A phenylalanine is the only aromatic residue in this binding site, a helical surface where leucines and threonines mix with aspartates and an arginine. The target is a STAS domain-containing protein, and the binder is a nanobody. Every structure and outcome here is a computed prediction, and nothing comes from an assay.

Target sequence: MTADAGLPILRLGDILISGLLSDLDDTTALRFTDELTTRISDESIRGVILDISRLEIIDSFVARVLMQLAATGRLLGARMIVAGMRPAVAITLSELGLRLTGVQTALNAEQAMELLGWRRPAEAAEEAPHAS

Starting nanobody: QVQLQESGGGLVQPGGSLRLSCAASGDVLYIFMSGWYRQAPGHQRELVAVKLNERIAKYTESVKGRFTISRDNARKMVYLQMNSLKPEDTAVYYCNAGVLYRRDGKSLIDDYWGQGTQVTVSS

In silico complex, binder last:
């Protein structure tokens, strides 16, 4: 049991990408929520992708952490997208009666990036009008 | 069970000040996002202020510069300092918070609402 630095948060342009695991404890959840909130605000982030493709099962704690993060994004003006939700996780959320209000879902991180309108720099340069 | 209880409301003259308090009781470990909402008769409840973490707070436009939200996780308290009160600030004020608590060895998060406290600004 080595100390960890928390869940990684990667930045790509004005988008943050991170993920959640099944064994999220309360200390890690507190640190992650605080760090994500601070980065969205300080870095003028417009979108956050939470890749949960490694989340095999979900309980009410992890679901509520997702709900807290979604509310944070709305209040800071950033869109929250959950990517890679497995069918078993979706079923469990439904059975728990939990709704991720204001959260979009995507098949994977690539689709989530497309929903946010992110383009590779070369593609953006080719399509940018000179007049605008 | 976890409960939120507001206090500090009352009658005040225009230009006056009030400090609302919201106490979280029960097996509370931490208060996450916390905020104040208000509802005037015949109106929908609206957000007034929210504290997202130790540094970051957001306010509805009509209260910016007059109201300050703060949080004390050591005492499990949320506060709203209301200065330069106006008749249009008259409403029932509600505390709302995401609360981390423990039950049966598990860590749990849920959203809670207080009962509300009346603020009346009499012209």
């Amino acid at each position: 049991m080595t100390a960890d630095a928390g869940l990684p948060i990667l930045r790509l342009g004005d988008i943050l990408i991170s993920g959640l695991l099944s064994d999220l404890d309360d200390t890690t959840a507190l640190r992650f929520t605080d760090e994500l909130t601070t980065r969205i605000s300080d870095e003028s982030i417009r979108g956050v992708i939470l890749d949960i493709s490694r989340l095999e099962i979900i309980d009410s704690f992890v679901a509520r952490v997702l709900m807290q993060l979604a509310a944070t994004g709305r209040l800071l003006g950033a869109r929250m997208i959950v990517a890679g939700m497995r069918p078993a996780v979706a079923i469990t959320l439904s059975e728990l009666g939990l709704r991720l209000t204001g959260v979009q879902t995507a098949l994977n991180a690539e689709q989530a990036m497309e929903l946010l309108g992110w383009r590779r720099p070369a593609e953006a340069a080719e399509e940018a009008p000179h007049a605008s | 069970q976890v409960q939120l209880q507001e206090s500090g409301g009352g009658l005040v003259q225009p230009g006056g000040s009030l400090r609302l308090s919201c106490a979280a009781s029960g097996d509370v470990l931490y208060i996450f996002m916390s905020g104040w909402y208000r509802q005037a008769p015949g109106h929908q409840r609206e957000l007034v202020a929210v504290k997202l973490n130790e540094r970051i707070a957001k306010y509805t436009e009509s209260v910016k510069g007059r109201f300050t939200i703060s949080r004390d996780n050591a005492r499990k308290m949320v506060y709203l300092q209301m200065n330069s009160l106006k008749p249009e600030d008259t409403a029932v004020y509600y505390c709302n918070a995401g609360v981390l608590y423990r039950r049966d060895g598990k860590s749990l998060i849920d959203d809670y609402w207080g009962q509300g406290t009346q603020v009346t600004v009499s012209s």

Numbering is sequential along each chain, with no antibody scheme. The nanobody's CDR3 meets the phenylalanine, F61, along with target D26 and R64. CDR1 reaches target L30 and L75, while CDR2 follows the helix from D34 to D42. Mutations are always in the binder, and each mutant is built on and compared with the template, the best design so far.

The first mutant is Y30->W + I56->Y + D110->W + D111->S. Y30 in CDR1 rests on target L30, and I56 in CDR2 on T37 and S41. In CDR3, D110 forms a salt bridge with target R64 and D111 grazes Q68. The predicted loss is large. No reliable binding pose emerges, so the effects of added bulk and removed charge cannot be separated.

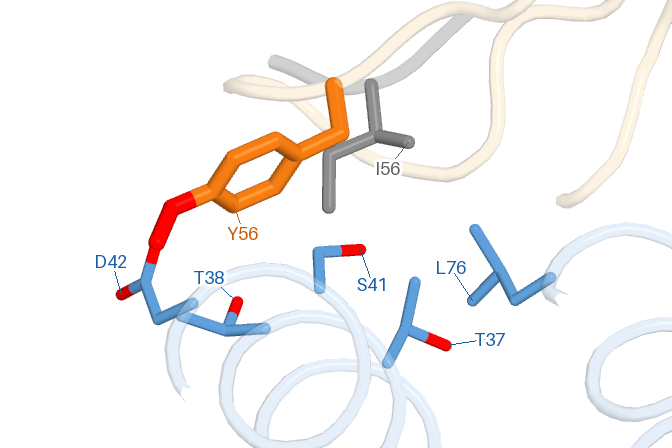
I56->Y near target T37, S41 and L76, with the old side chain gray, the new one orange and target residues blue. These views use one predicted model apiece and draw its polar contacts as dashes; some don't hold up in repeat predictions, and the text doesn't count them.

Y30->W + N53->I + S107->N + I109->L touches all three loops. Y30 covers target L30, and N53 in CDR2 hydrogen-bonds to D34 and T38. In CDR3, S107 hydrogen-bonds to target D26 beside F61, while I109 lies against F61 and R64, with a backbone hydrogen bond to the latter. The predicted effect is strongly negative, and the pose is uncertain. Isoleucine cannot supply the side-chain hydrogen bonds of N53, which is one possible cause.

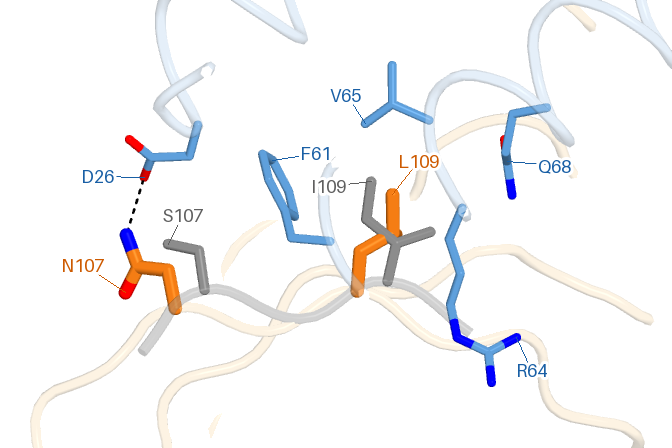
I109->L and S107->N around target D26, F61 and R64.

In M33->V + I56->V, the CDR1 methionine starts against target A71, T72 and L75, and the isoleucine against T37 and S41. This pair gives a large predicted loss. V56 keeps both partners, but V33 only skims target Q68, T72 and L75. Valine is probably too short for the patch that methionine fills.

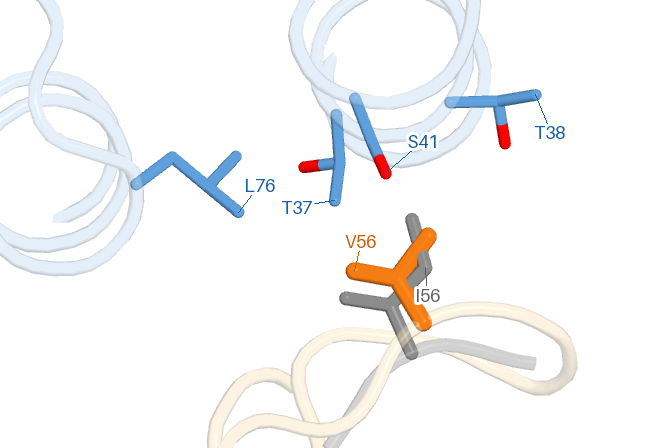
I56->V beside target T37 and S41.

Next is Y30->W + F32->I + N53->Q + S107->A. Both CDR1 rings touch target L30, and F32 also meets T33. N53 hydrogen-bonds to target D34 and T38, and S107 to D26. A large predicted loss follows, with no dependable pose. Glutamine moves the amide outward and alanine lacks a hydroxyl, so both polar anchors may be disturbed, although neither mutation is isolated.

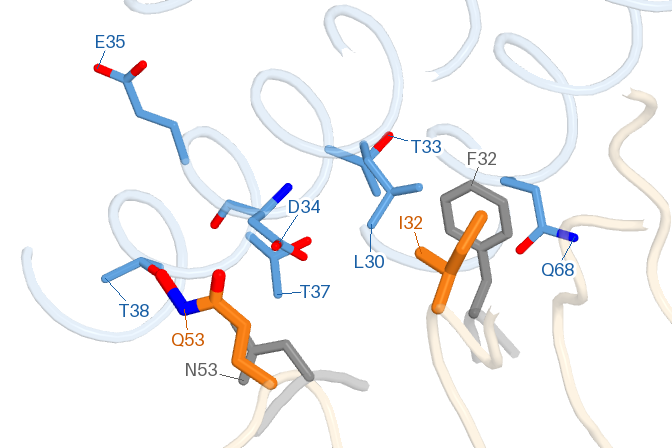
N53->Q and F32->I near target L30, T33, D34 and T38.

I56->V + L100->I alters the contact with target T37 and S41, plus a CDR3 leucine lying against D26 and L30. The predicted effect is negative. V56 holds its contacts, whereas I100 retains only target L30. Binder R102 loses its salt bridge to D26, S107 leaves F61, and L52 leaves L75. Branching nearer the backbone at position 100 may shift CDR3.

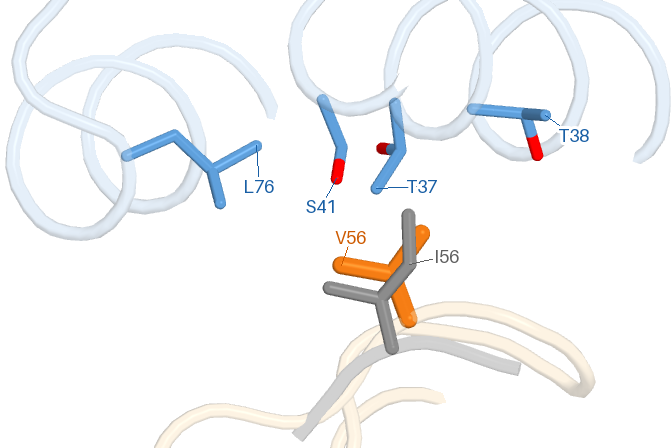
I56->V with target T37, T38, S41 and L76.

I56->V + G98->N pairs the same trim beside target T37 and S41 with a mutation at a CDR3 glycine that hardly reaches Q68. Predicted binding is essentially unchanged. N98 remains marginal to target Q68, and binder N53 gains contacts with T37 and the D34 backbone as F32 loses T33. V56 looks tolerable, pointing to M33->V and L100->I as the likelier causes of the earlier losses.

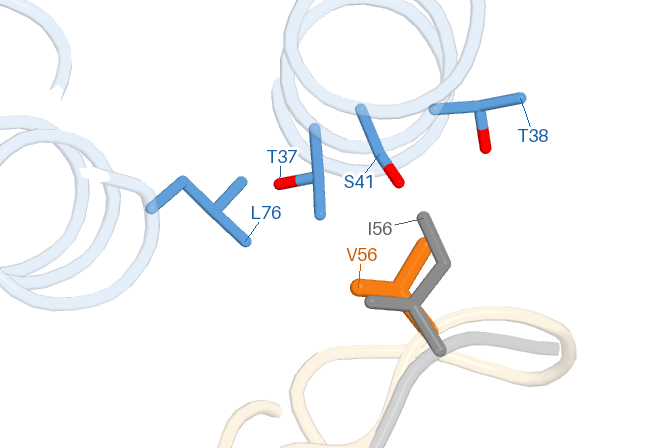
I56->V facing target T37 and S41.

G98->R + S107->M replaces the glycine near target Q68 and the serine that hydrogen-bonds to D26 and touches F61. The result is a large predicted loss. The complex cannot be placed with confidence. Methionine lacks the serine's hydroxyl, and arginine adds bulk and positive charge near the helix carrying target R64, so either could contribute.

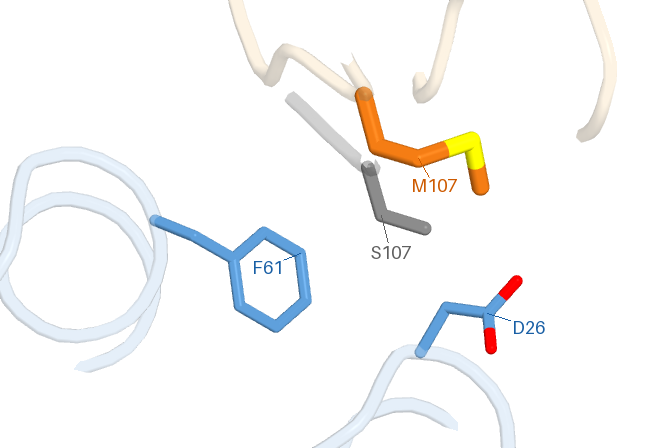
S107->M near target D26 and F61.

M33->Q + L52->Y + G98->T + D110->Y involves M33, on target A71, T72 and L75, and L52 of CDR2, on T37, L75 and L76. G98 is near target Q68, and D110 pairs with R64. Here the predicted effect is strongly negative and the pose unresolved. A polar amide and a bulky phenol may both be poor partners for the leucine patch, but the cause stays open.

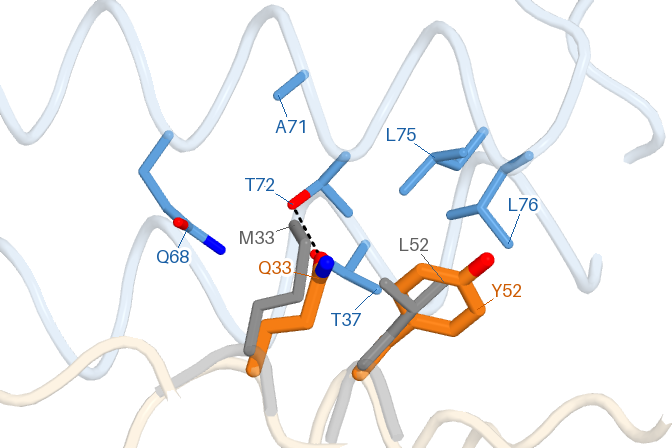
L52->Y and M33->Q around target T72, L75 and L76.

F32->W + L52->N changes the ring on target L30 and T33 and the leucine on T37, L75 and L76. The predicted loss is large. W32 extends to target A29 and V65, and N52 hydrogen-bonds to T37 and T38 but leaves both leucines. Binder N53 loses its bond to T38, and binder E54 comes close to the like-charged target D34. The new contacts apparently cannot repay the lost hydrophobic cover and the rearranged CDR2.

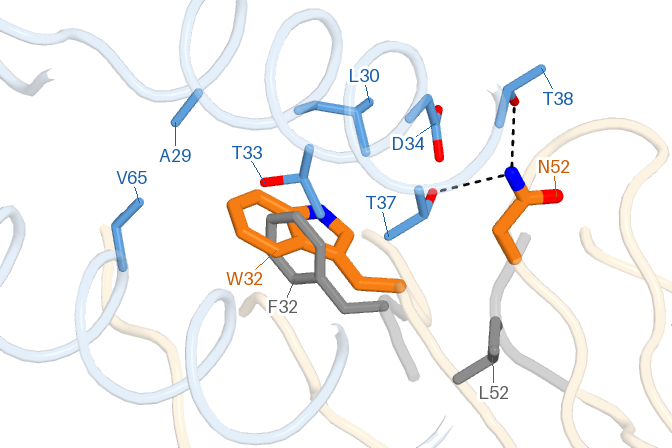
F32->W and L52->N with target L30, T33, T37 and T38.

I56->V + I109->L modifies the isoleucines on target T37 and S41 and on F61 and R64. The predicted effect is neutral. L109 keeps F61 and R64 and adds V65, but gives up the backbone hydrogen bond. Binder L52, L100 and S107 shed some contact while N53 gains some. Either aliphatic shape seems acceptable at position 109.

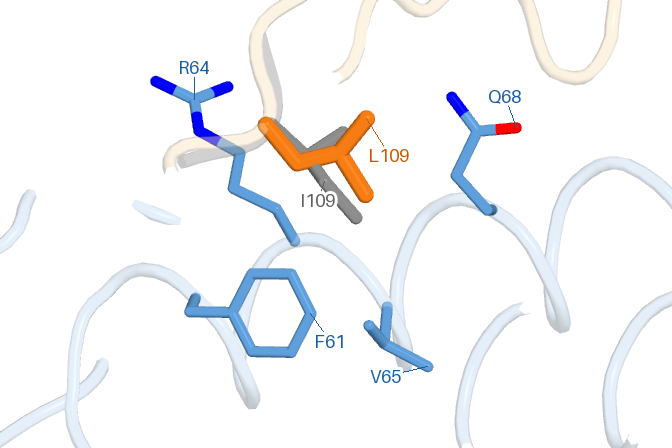
I109->L among target F61, R64 and V65.

G98->D + L108->Y acts on the fringe of the CDR3 interface, where G98 brushes target Q68 and L108 brushes S60 and F61. The outcome is a predicted gain, and this mutant becomes the template. Both new side chains remain peripheral, while binder I56 picks up target T38 and L52 loses L75. These contacts do not explain the gain, and neither mutation can take sole credit.

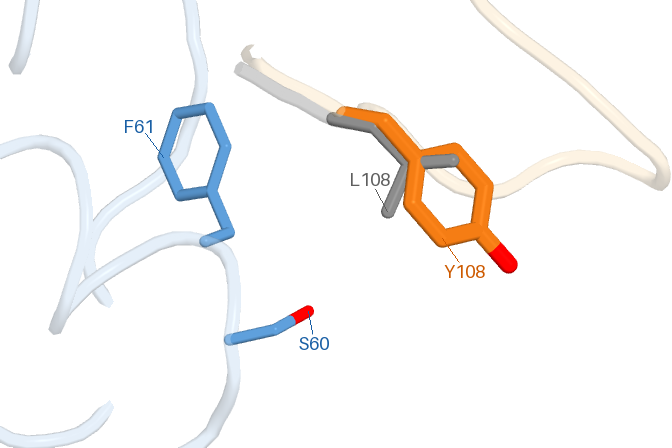
L108->Y beside target S60 and F61.

With D98 and Y108 carried forward, the next mutant is Y30->S + R102->V + S107->E + Y108->K. Y30 touches target L30, R102 and S107 both bond to D26, and Y108 skims S60 and F61. The predicted effect is strongly negative. S30, V102 and K108 make no lasting contact, and E107 sits close to target D26. Trading that aspartate's salt bridge and hydrogen bond for charge repulsion is a likely contributor.

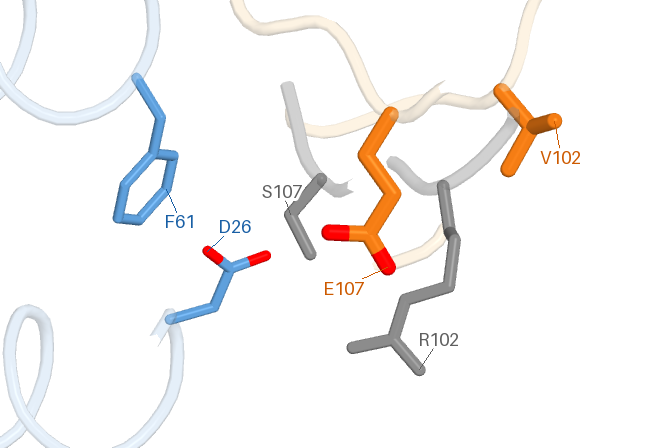
S107->E and R102->V near target D26 and F61.

N53->D + L100->K + R102->I + Y108->N replaces the asparagine bonded to target D34 and T38, the leucine and arginine now both on D26, and the tyrosine bordering F61. It brings a large predicted loss, without a trustworthy pose. D53 would put an acid beside target D34, and I102 cannot form a salt bridge, so both acidic sites may be poorly served.

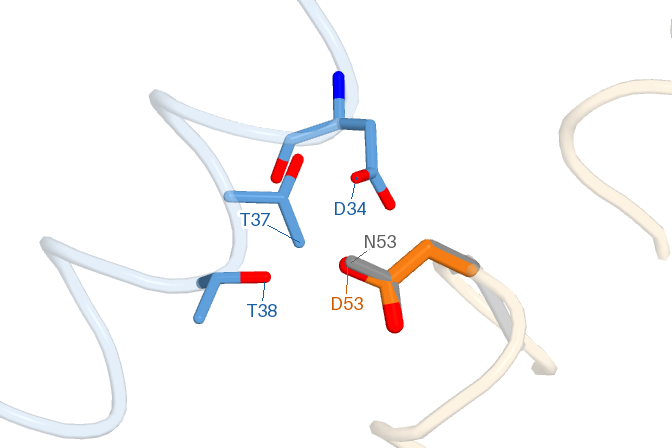
N53->D, overlaid on the template's pose, with target D34, T37 and T38.

L52->F + N53->G stays within CDR2, where L52 now contacts target T37 and L76 and N53 hydrogen-bonds to D34 and T38. A large loss is predicted, and the binding geometry is unclear. Glycine removes the amide and loosens the loop, while the rigid phenyl ring may not fit the leucine's space.

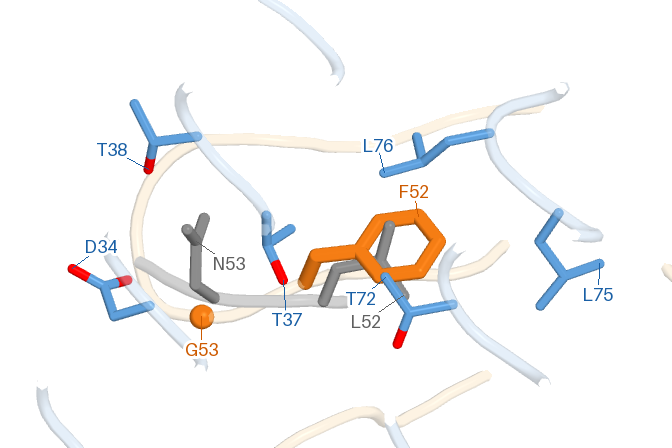
L52->F and N53->G between target D34, T38 and L76.

S107->Y + Y108->W enlarges the serine set against target D26 and F61 and the tyrosine at the edge of S60 and F61. The predicted effect is strongly negative. No convincing pose is found. Tyrosine keeps a hydroxyl but holds it much farther out, so the bond to D26 may be lost, and the neighboring large rings may crowd the site.

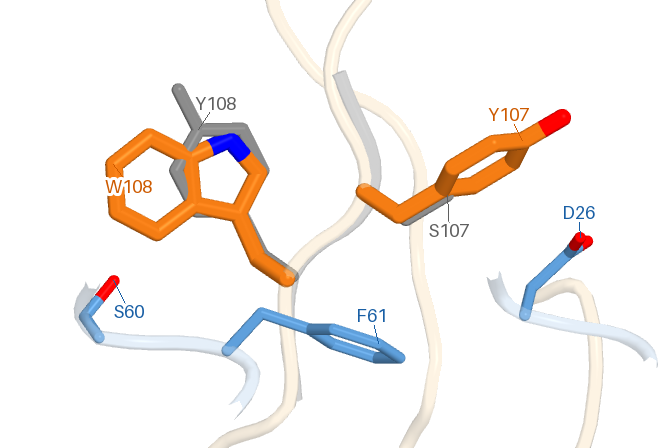
S107->Y and Y108->W around target D26, S60 and F61.

F32->L + V50->M + I56->V + D110->W spans all three loops. In the template, F32 touches target L30 and Q68, V50 in CDR2 touches L75, I56 meets T37, T38 and S41, and D110 pairs with R64. This combination yields a predicted gain and becomes the template. L32 keeps target L30, M50 keeps L75, V56 reaches L76, and W110 lies against R64 in place of the salt bridge. Binder L52 adds T72 and regains L75, although Y30, K58 and L100 lose contacts. Fuller cover of the leucine patch may account for the gain, but no single mutation is shown to cause it.

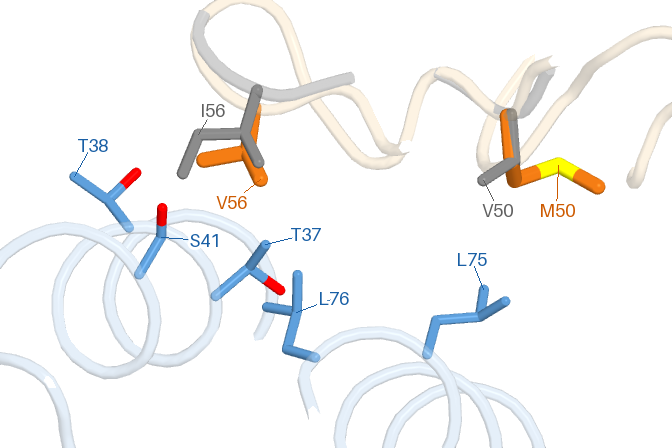
I56->V and V50->M near target T37, L75 and L76.

That mutant is the best overall, a predicted gain over the start with a confidently modelled interface. It carries F32->L + V50->M + I56->V + G98->D + L108->Y + D110->W, and in its model D98 hydrogen-bonds to target Q68.

Final nanobody: QVQLQESGGGLVQPGGSLRLSCAASGDVLYILMSGWYRQAPGHQRELVAMKLNERVAKYTESVKGRFTISRDNARKMVYLQMNSLKPEDTAVYYCNADVLYRRDGKSYIWDYWGQGTQVTVSS

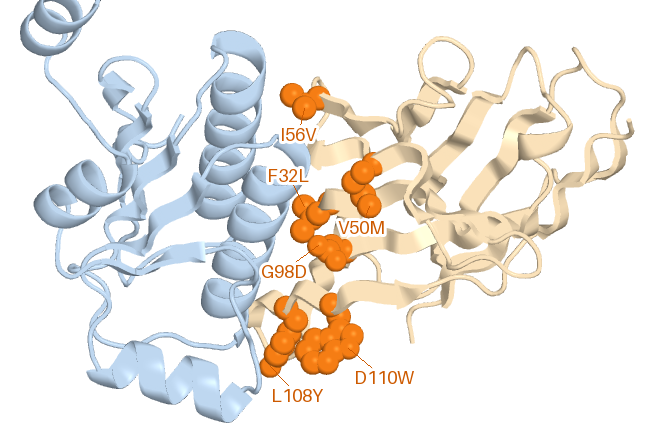
The whole final complex, with the target pale blue, the binder pale orange and side chains that differ from the start as orange spheres.

The predictions favor a binder that covers the target's A71, T72, L75 and L76 patch with aliphatic side chains: methionine at binder position 33, leucine at 52, and methionine at 50 alongside valine at 56. They also favor well-placed polar partners for the target's acids, namely N53 for D34 and neighboring T38, R55 for D42, and R102 with the small S107 for D26. Every mutant that replaces M33, L52, N53, R102 or S107 shows a large predicted loss, though always with other mutations present.

There is more freedom elsewhere. Target F61 accepts isoleucine or leucine at binder position 109, R64 accepts aspartate or tryptophan at 110, and L30 accepts phenylalanine or leucine at 32. Aspartate at 98 and tyrosine at 108 are favored as a pair. The predictions argue against acids facing target D26 or D34, bulk at binder position 107, a short or polar side chain at 33, and an aromatic or polar one at 52.